Substitutions in a helical minibinder against a toxin-binding domain

The target is the antitoxin Xre/MbcA/ParS-like toxin-binding domain-containing protein from Sphingomonadales.

Target sequence: MSDPVETPTPKRGPVRFRRADAPRLQPDDARRQGEITRIAFQRLGREGAIAFLNSDNAELGTRPLDLATSSAQGFASVEAALGRLPVPAATEA

Starting binder, a minibinder of 94 residues: QDIIRDVLSYIREMKYVIDQGDPEAFKEAAKEIAERLEKLRSNFQNPALQEFYFRILLFVDQIKNESEEEVKESKERFREYIDTYWRAFLRMLQ

This is the structural model for those sequences.
């Protein structure tokens, strides 16, 4: 039996790391999800924001809420798409 | 007047409804909870509560047209959302 004798201080144990059930929603992801939700509601109002965030979007290739949650790049894409939407003559909610 | 306590009671009610097996009862209860949250909305001073309210609206809209089979999946995703995201927010709210 070989003891490959290297004595580095074993700080991070070989198999101590465990991402069992790592949550899908990291803190930065949660923050982006909240921010894009707030921005969309402010810009489009209740019904417009719900329709935009929840519907598959052909330009973005997915549901905008999910895209903005997944990465900073996705967030920027969704925010840009929001800016291109016509603002309805608002019946304020 | 603890708006946070009212919101917490609605969250607990929502979790109870998620545990029921009836998809139509779940949809109705979710819609009703969204309406109760909307009545409190004008009193939300905390941006995190506004954010939570909006996310409930998005979820209710998502499930309203789903089939019974799709609702089963959505209930599980919503439970994960509540357990993961909102619990972290509660710790920050104090």
């Amino acid at each position: 039996m070989s003891d490959p004798v290297e004595t580095p201080t074993p700080k991070r144990g070989p198999v101590r790391f465990r991402r069992a059930d790592a949550p899908r929603l990291q803190p930065d992801d949660a923050r982006r999800q909240g921010e894009i939700t707030r921005i969309a509601f402010q810009r489009l109002g209740r019904e417009g924001a719900i329709a935009f965030l929840n519907s598959d979007n052909a330009e973005l290739g997915t549901r905008p809420l999910d895209l903005a949650t997944s990465s900073a790049q996705g967030f920027a894409s969704v925010e840009a798409a929001l800016g291109r939407l016509p603002v309805p003559a608002a019946t304020e909610a | 007047q603890d708006i946070i306590r009212d919101v917490l009671s609605y969250i607990r009610e929502m979790k109870y409804v998620i545990d029921q097996g009836d998809p139509e009862a779940f949809k109705e209860a979710a819609k009703e909870i969204a309406e109760r949250l909307e009545k409190l909305r004008s009193n939300f001073q905390n941006p995190a509560l506004q954010e939570f309210y909006f996310r409930i609206l998005l979820f209710v809209d998502q499930i309203k047209n789903e089939s019974e089979e799709e609702v089963k999946e959505s209930k599980e995703r919503f439970r994960e959302y509540i357990d993961t995201y909102w619990r972290a927010f509660l710790r920050m709210l104090q």

The structures and the effect of every sequence change below were computed, with binding inferred from how a structure prediction model rated each interface; nothing was measured.

1. The first step made two substitutions in the starting binder, R to I at position 41 and L to K at position 58. Binding to the target after this pair was predicted to be strongly reduced, so the starting binder remained the running best. Position 41, in the binder's second helix, had no lasting contact with the target. Position 58, in the third helix, was in the thick of the interface: L58 nestled among the target's T37, F41, I50, L53, N54 and L65, while its backbone hydrogen-bonded to the target's N54. With the pair in place, the model gave no trustworthy placement, so no new contacts can be read. A likely reason is that lysine brought a positive charge into a largely greasy pocket, although the two substitutions were not tested apart.

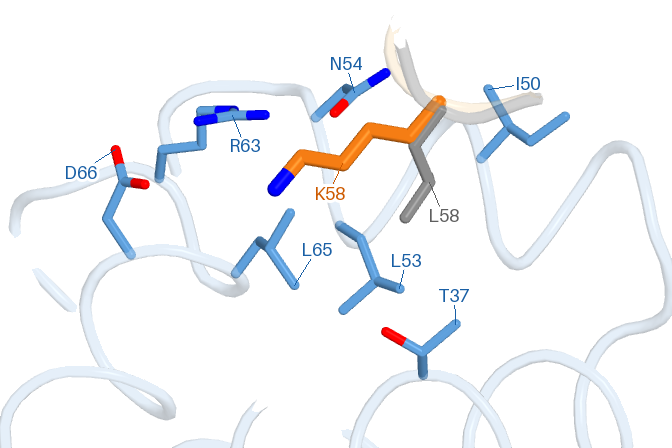
Close-up of L to K at position 58, laid onto the earlier design's pose, with the old side chain in gray, the new one in orange and the target's T37, I50, L53, N54, R63, L65 and D66 in blue. These views use one predicted model apiece and draw its polar contacts as dashes; some don't hold up in repeat predictions, and the text doesn't count them.

2. The next step paired T to H at position 84 with R to S at position 87, both in the binder's fourth helix. As long as these two were included, the binder was predicted to outbind the running best, and it took over that role. T84 had made only slight contact with the target's L25, whereas H84 rested against the target's A30. Position 87 touched nothing on the target before or after. Elsewhere, the binder's Y81 gained a hydrogen bond to the target's Q33. The larger, aromatic histidine may have helped by covering more of the target's surface, but the pair was tested only together, so the gain cannot be assigned to either substitution.

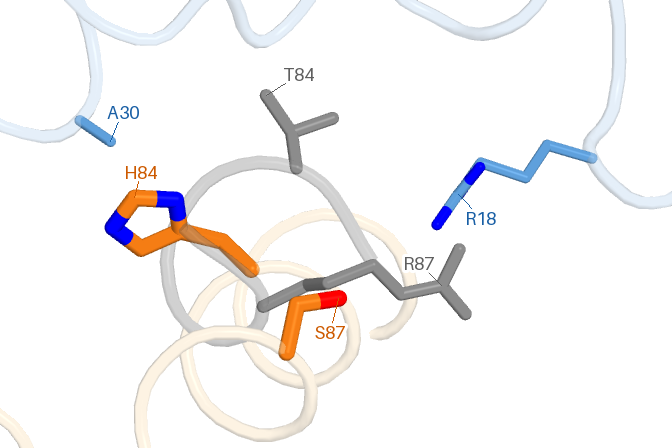
Close-up of T to H at position 84 and R to S at position 87, with the old binder laid onto the new pose and the target's R18 and A30 drawn.

3. The third step made two conservative substitutions in the fourth helix, E to D at position 76 and R to K at position 79. The binder with both was expected to bind the target about as avidly as the running best, which was kept. Neither position had a stable contact with the target, and neither gained one. Each substitution also preserved the charge of the residue it replaced, so little change at the interface would be expected.

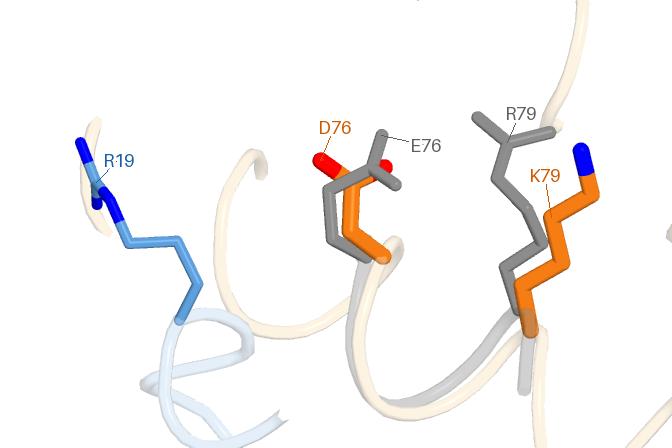
Close-up of E to D at position 76 and R to K at position 79, with the target's R19 drawn.

4. Next came E to I at position 38, in the second helix, together with F to R at position 54, in the third. Binding to the target after these substitutions was predicted to be strongly reduced, and the running best stayed in place. In it, E38 formed a salt bridge with the target's R46, and F54 lay against the target's T37 and F41. The model could not place the altered binder reliably. Isoleucine cannot form a salt bridge, and arginine replaced an aromatic surface with a charged chain, so either loss could plausibly have contributed; the step does not show which mattered more.

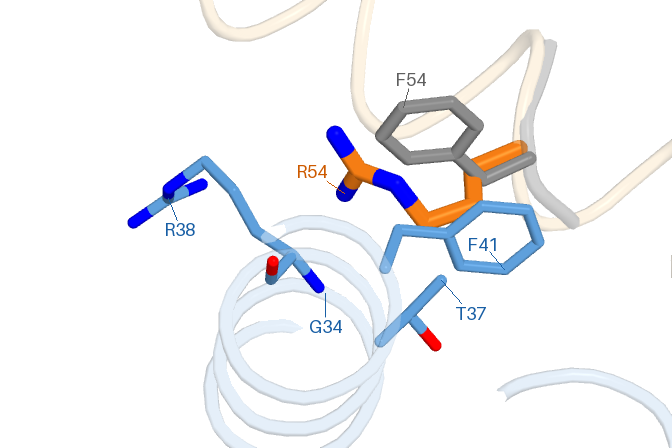
Close-up of F to R at position 54, laid onto the earlier design's pose, with the target's G34, T37, R38 and F41 drawn.

5. This step combined Y to H at position 53, in the third helix, with R to P at position 79, in the fourth. As long as both were included, the binder was predicted to underperform the running best by a wide margin, and the pair was dropped. Y53 had only grazed the target's R46, and R79 had no lasting contact with the target at all. Lost contacts therefore explain little, and the new placement was too uncertain to read. Proline fits poorly within a helix, so a disturbed fourth helix is one possible cause. Lysine at the same position, in the third step, had come with no such loss.

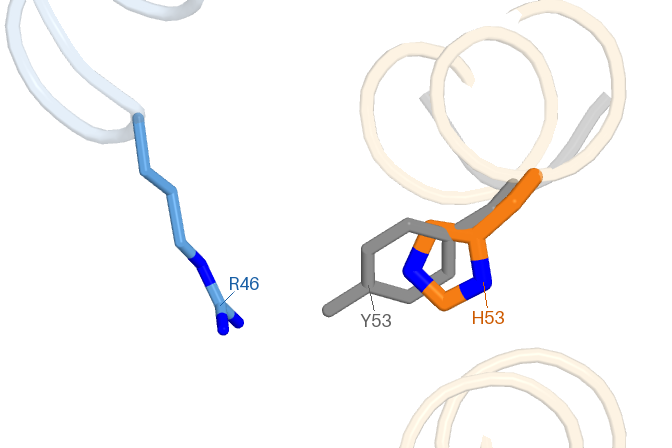
Close-up of Y to H at position 53, laid onto the earlier design's pose, with the target's R46 drawn.

6. A single substitution followed, F to W at position 54. The binder with W54 was expected to bind the target more avidly than the running best, and it became the new one. F54 had rested on the target's T37 and F41. W54 kept F41 and added R38 and Q42, while T37 dropped out of its close contacts. Because nothing else was changed, the predicted gain belongs to this substitution. Tryptophan is larger than phenylalanine and still aromatic, which probably let it cover more of this patch. The earlier arginine, tried here alongside another substitution, had offered no aromatic surface.

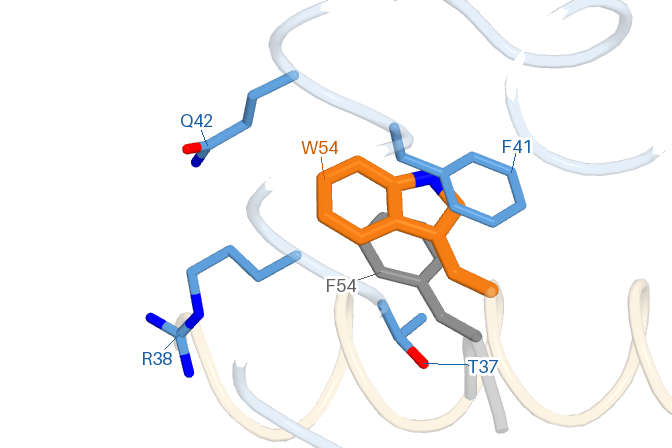
Close-up of F to W at position 54, with the target's T37, R38, F41 and Q42 drawn.

7. The next substitution was D to K at position 61, in the third helix. Binding to the target after it was predicted to be strongly reduced, so D61 was retained. In the running best, D61 sat against the target's I50 and hydrogen-bonded to the target's N54. With K61, the model no longer settled on a dependable arrangement. The probable problem is that a short, negatively charged side chain gave way to a long, positively charged one, at a spot where the acid had been well matched.

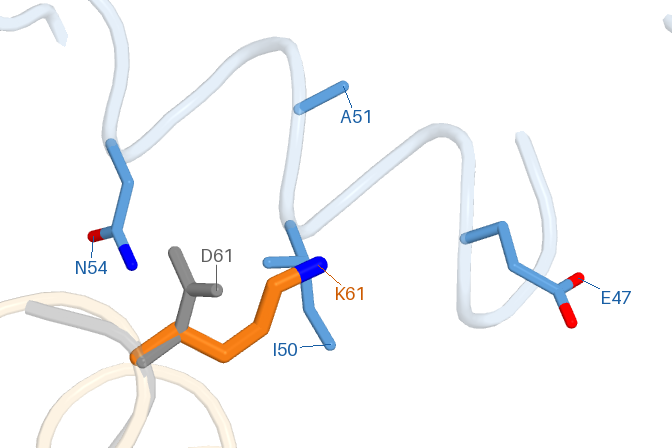
Close-up of D to K at position 61, laid onto the earlier design's pose, with the target's E47, I50, A51 and N54 drawn.

8. Here Q to R at position 62, in the third helix, was joined by S to N at position 74, in the fourth. As long as both were included, the binder was predicted to fall short of the running best, which was kept. Q62 had touched the target's N54 and R63 only lightly. R62 made more of its surroundings, lying along R63 and forming a salt bridge with the target's D66, but it also brought its positive charge close to that of R63. Repulsion between the two arginines may have outweighed the new salt bridge. Position 74 had no stable contact with the target in either version.

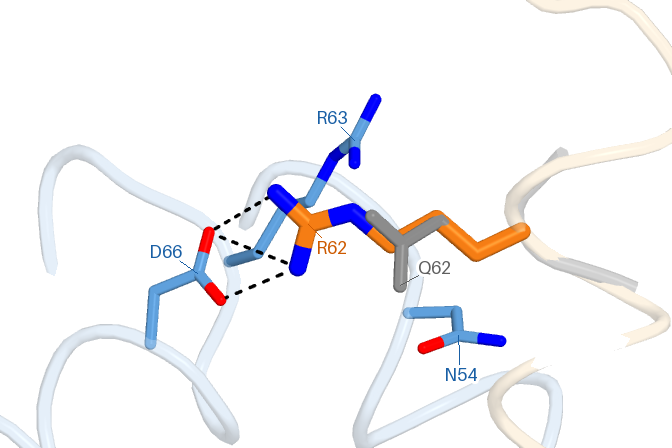
Close-up of Q to R at position 62, with the target's N54, R63 and D66 drawn.

9. This step substituted Q to S at position 1, in the loop at the start of the binder. The binder with S1 was expected to bind the target about as avidly as the running best, so nothing was carried forward. Neither side chain had a lasting contact with the target. The predicted pose did move somewhat, but without a clear effect on expected binding. A swap of one uncharged polar residue for another, away from the interface, gives little reason to expect more.

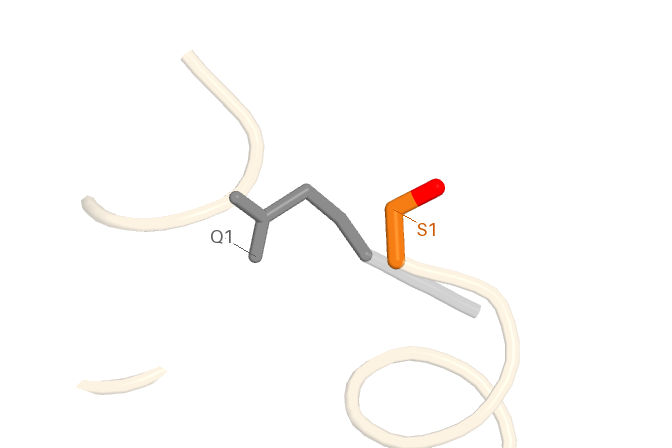
Close-up of Q to S at position 1, where no target residue is near enough to be drawn.

10. Two substitutions in the second helix came next, L to A at position 37 and E to I at position 38. Binding to the target after this pair was predicted to be strongly reduced, and the running best was unchanged. L37 had no stable contact with the target, while E38 held its salt bridge with the target's R46. The altered binder could not be placed with any confidence. Losing the negative charge opposite R46 is a reasonable suspect, since isoleucine at position 38 had also been present in the fourth step's large predicted loss. Both times it had a partner, however, so its own share remains unknown.

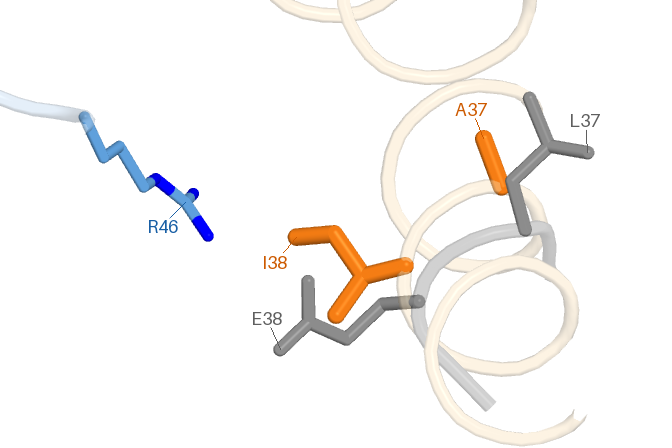
Close-up of L to A at position 37 and E to I at position 38, laid onto the earlier design's pose, with the target's R46 drawn.

11. The binder then received L to I at position 57, in the third helix, and W to Y at position 86, in the fourth. As long as both were included, it was predicted to underperform the running best, and neither was kept. L57 had rested on the target's R46. I57 touched R46 and also F41 and I50, and H84 gained a contact with the target's L25 as the whole pose moved. Position 86 made no lasting contact before or after. On contacts alone this looks like an improvement, so they do not explain the predicted loss, and the step cannot say which substitution was responsible.

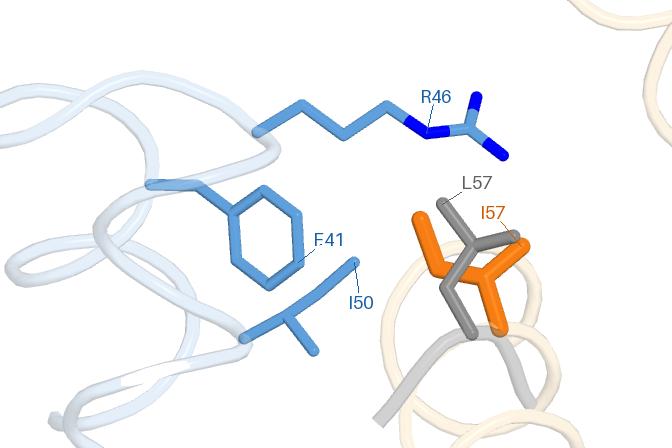
Close-up of L to I at position 57, with the target's F41, R46 and I50 drawn.

12. The next substitution, E to K at position 35, reversed a charge in the second helix. The binder with K35 was expected to bind the target about as avidly as the running best, which stayed as it was. Neither glutamate nor lysine had a stable contact with the target here. Even a reversed charge probably matters little when no partner on the target is close by.

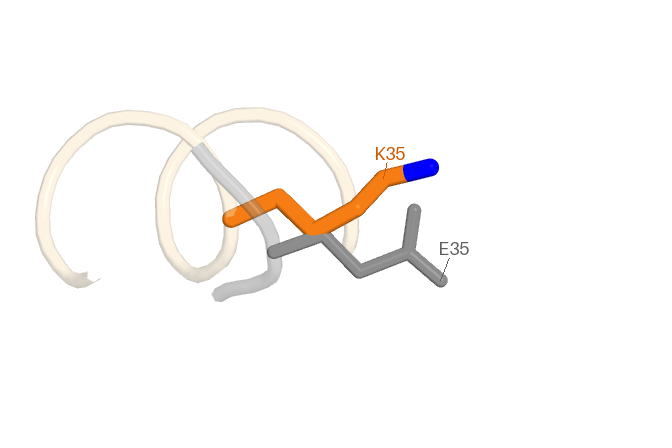
Close-up of E to K at position 35, where no target residue is near enough to be drawn.

13. Q to R at position 62 was tried again, this time with R to E at position 41 in the second helix. Binding to the target after the pair was predicted to be reduced, and Q62 and R41 both stayed. Position 41 touched nothing on the target in either form. R62 again lay along the target's R63 and formed a salt bridge with D66, now with a hydrogen bond to N54 as well. The nearby positive charge of R63 remains a plausible drawback. Arginine at position 62 had now accompanied a predicted loss with two different partners, which is suggestive but does not isolate it.

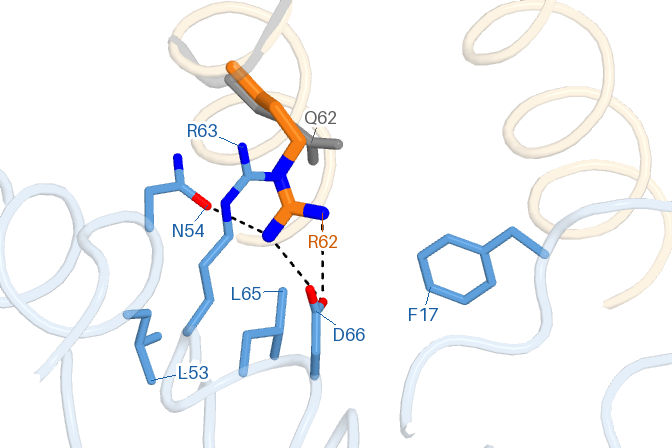
Close-up of Q to R at position 62, with the target's F17, L53, N54, R63, L65 and D66 drawn.

14. This step returned to position 58 with a single substitution, L to F. As long as F58 was included, the binder was predicted to fall far behind the running best, so L58 was kept. There, L58 sat among the target's T37, F41, I50 and L53, with its backbone hydrogen-bonded to N54. No reliable pose emerged for F58. Phenylalanine is nonpolar like leucine, so polarity is not the issue; its larger, rigid ring was probably too big for a closely filled pocket.

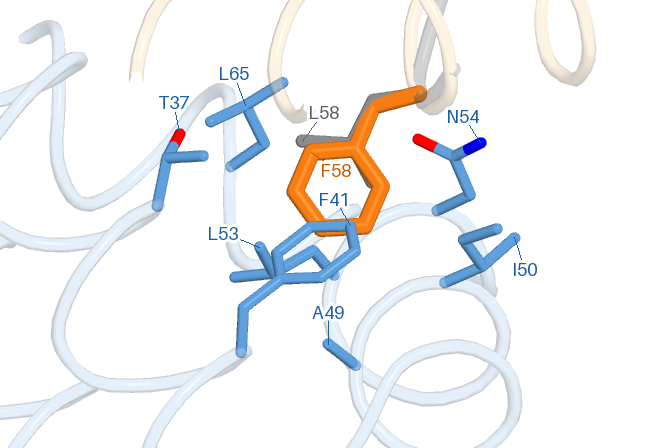
Close-up of L to F at position 58, laid onto the earlier design's pose, with the target's T37, F41, A49, I50, L53, N54 and L65 drawn.

15. The same L to F at position 58 was then combined with E to Q at position 80, in the fourth helix. The binder with both was expected to bind the target far less avidly than the running best, which again survived. E80 had rested against the target's R24 and L25, and its side chain hydrogen-bonded to the backbone of L25. The new pose was too uncertain to show what Q80 did. Since F58 alone had already brought a large predicted loss, probably through its size, this step says nothing firm about glutamine at position 80.

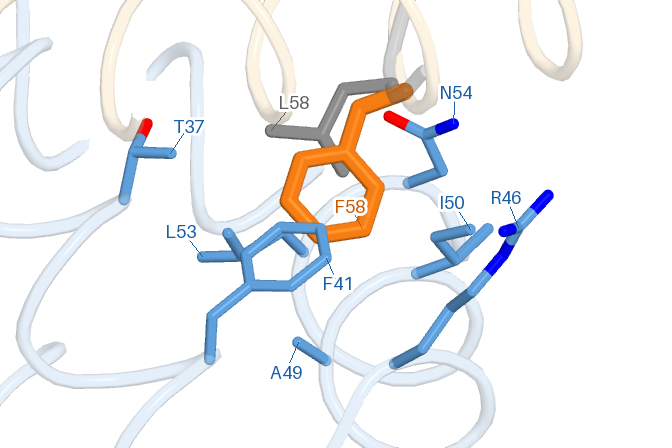
Close-up of L to F at position 58, laid onto the earlier design's pose, with the target's T37, F41, R46, A49, I50, L53 and N54 drawn.

16. The substitution here was D to Y at position 61. Binding to the target after it was predicted to be strongly reduced, and D61 stayed. Y61 still lay against the target's I50 and also against N54, but the hydrogen bond to N54 was gone and the whole pose had moved. Tyrosine, like the lysine tried earlier, is larger than aspartate and lacks its negative charge, which may be why neither suited this spot.

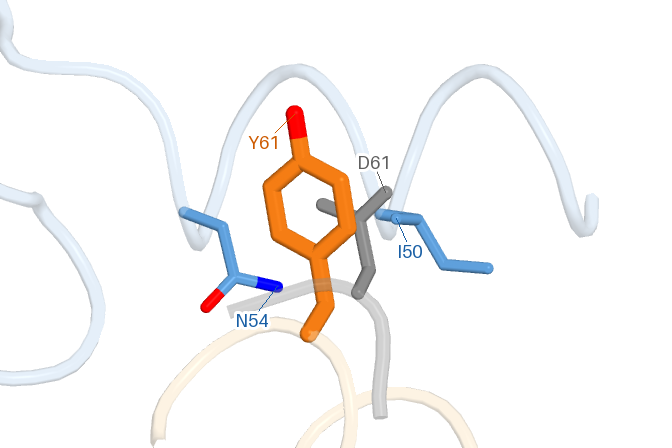
Close-up of D to Y at position 61, with the target's I50 and N54 drawn.

The overall best was therefore the binder from the sixth step, which carries H84, S87 and W54. It was predicted to bind far better than the starting binder, with a confidently modelled interface.

Final binder sequence: QDIIRDVLSYIREMKYVIDQGDPEAFKEAAKEIAERLEKLRSNFQNPALQEFYWRILLFVDQIKNESEEEVKESKERFREYIDHYWSAFLRMLQ

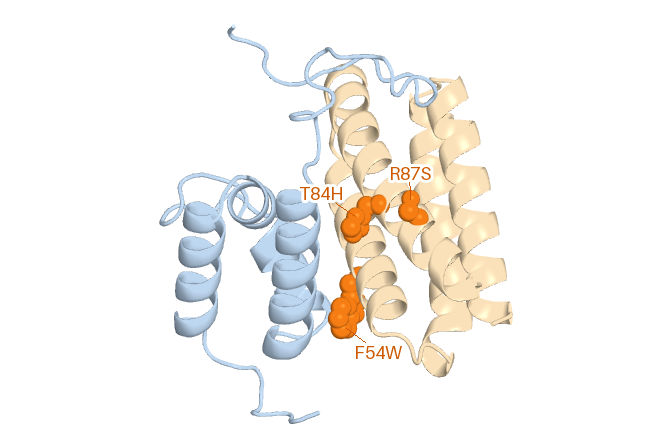
The whole final complex, with the target in pale blue, the binder in pale orange and the side chains that differ from the start shown as orange spheres.

What this target wants, as far as the predictions go, is a third helix that presents a greasy, aromatic and acidic face. Position 58 carries the center: it favors leucine, and both a charged lysine and a bulkier phenylalanine came with large predicted losses. Position 54 favors a broad aromatic side chain against the target's R38, F41 and Q42, with tryptophan preferred to phenylalanine. Position 61 favors a compact acid beside I50 and N54, and neither lysine nor tyrosine replaced it well.

Around that core, the predictions favor keeping E38 opposite the target's R46, though isoleucine there was never tested alone. Extra positive charge at position 62, near the target's R63, is best avoided, with the same caution. Leucine at position 57 is the safer choice, but its replacement was also tested only with a partner. E51, which pairs with the target's R38, and R55, which hydrogen-bonds to Q33, were never varied; they are worth keeping for their contacts, not for any proven need.

On the fourth helix, H84 against A30 came with a predicted gain shared with S87. E80 and Y81 also reach the target there, and a proline at position 79 is a risk. Positions 1, 35, 76 and 79 lie away from the target and tolerated mild changes, even a charge reversal at 35, so they offer freedom more than predicted affinity.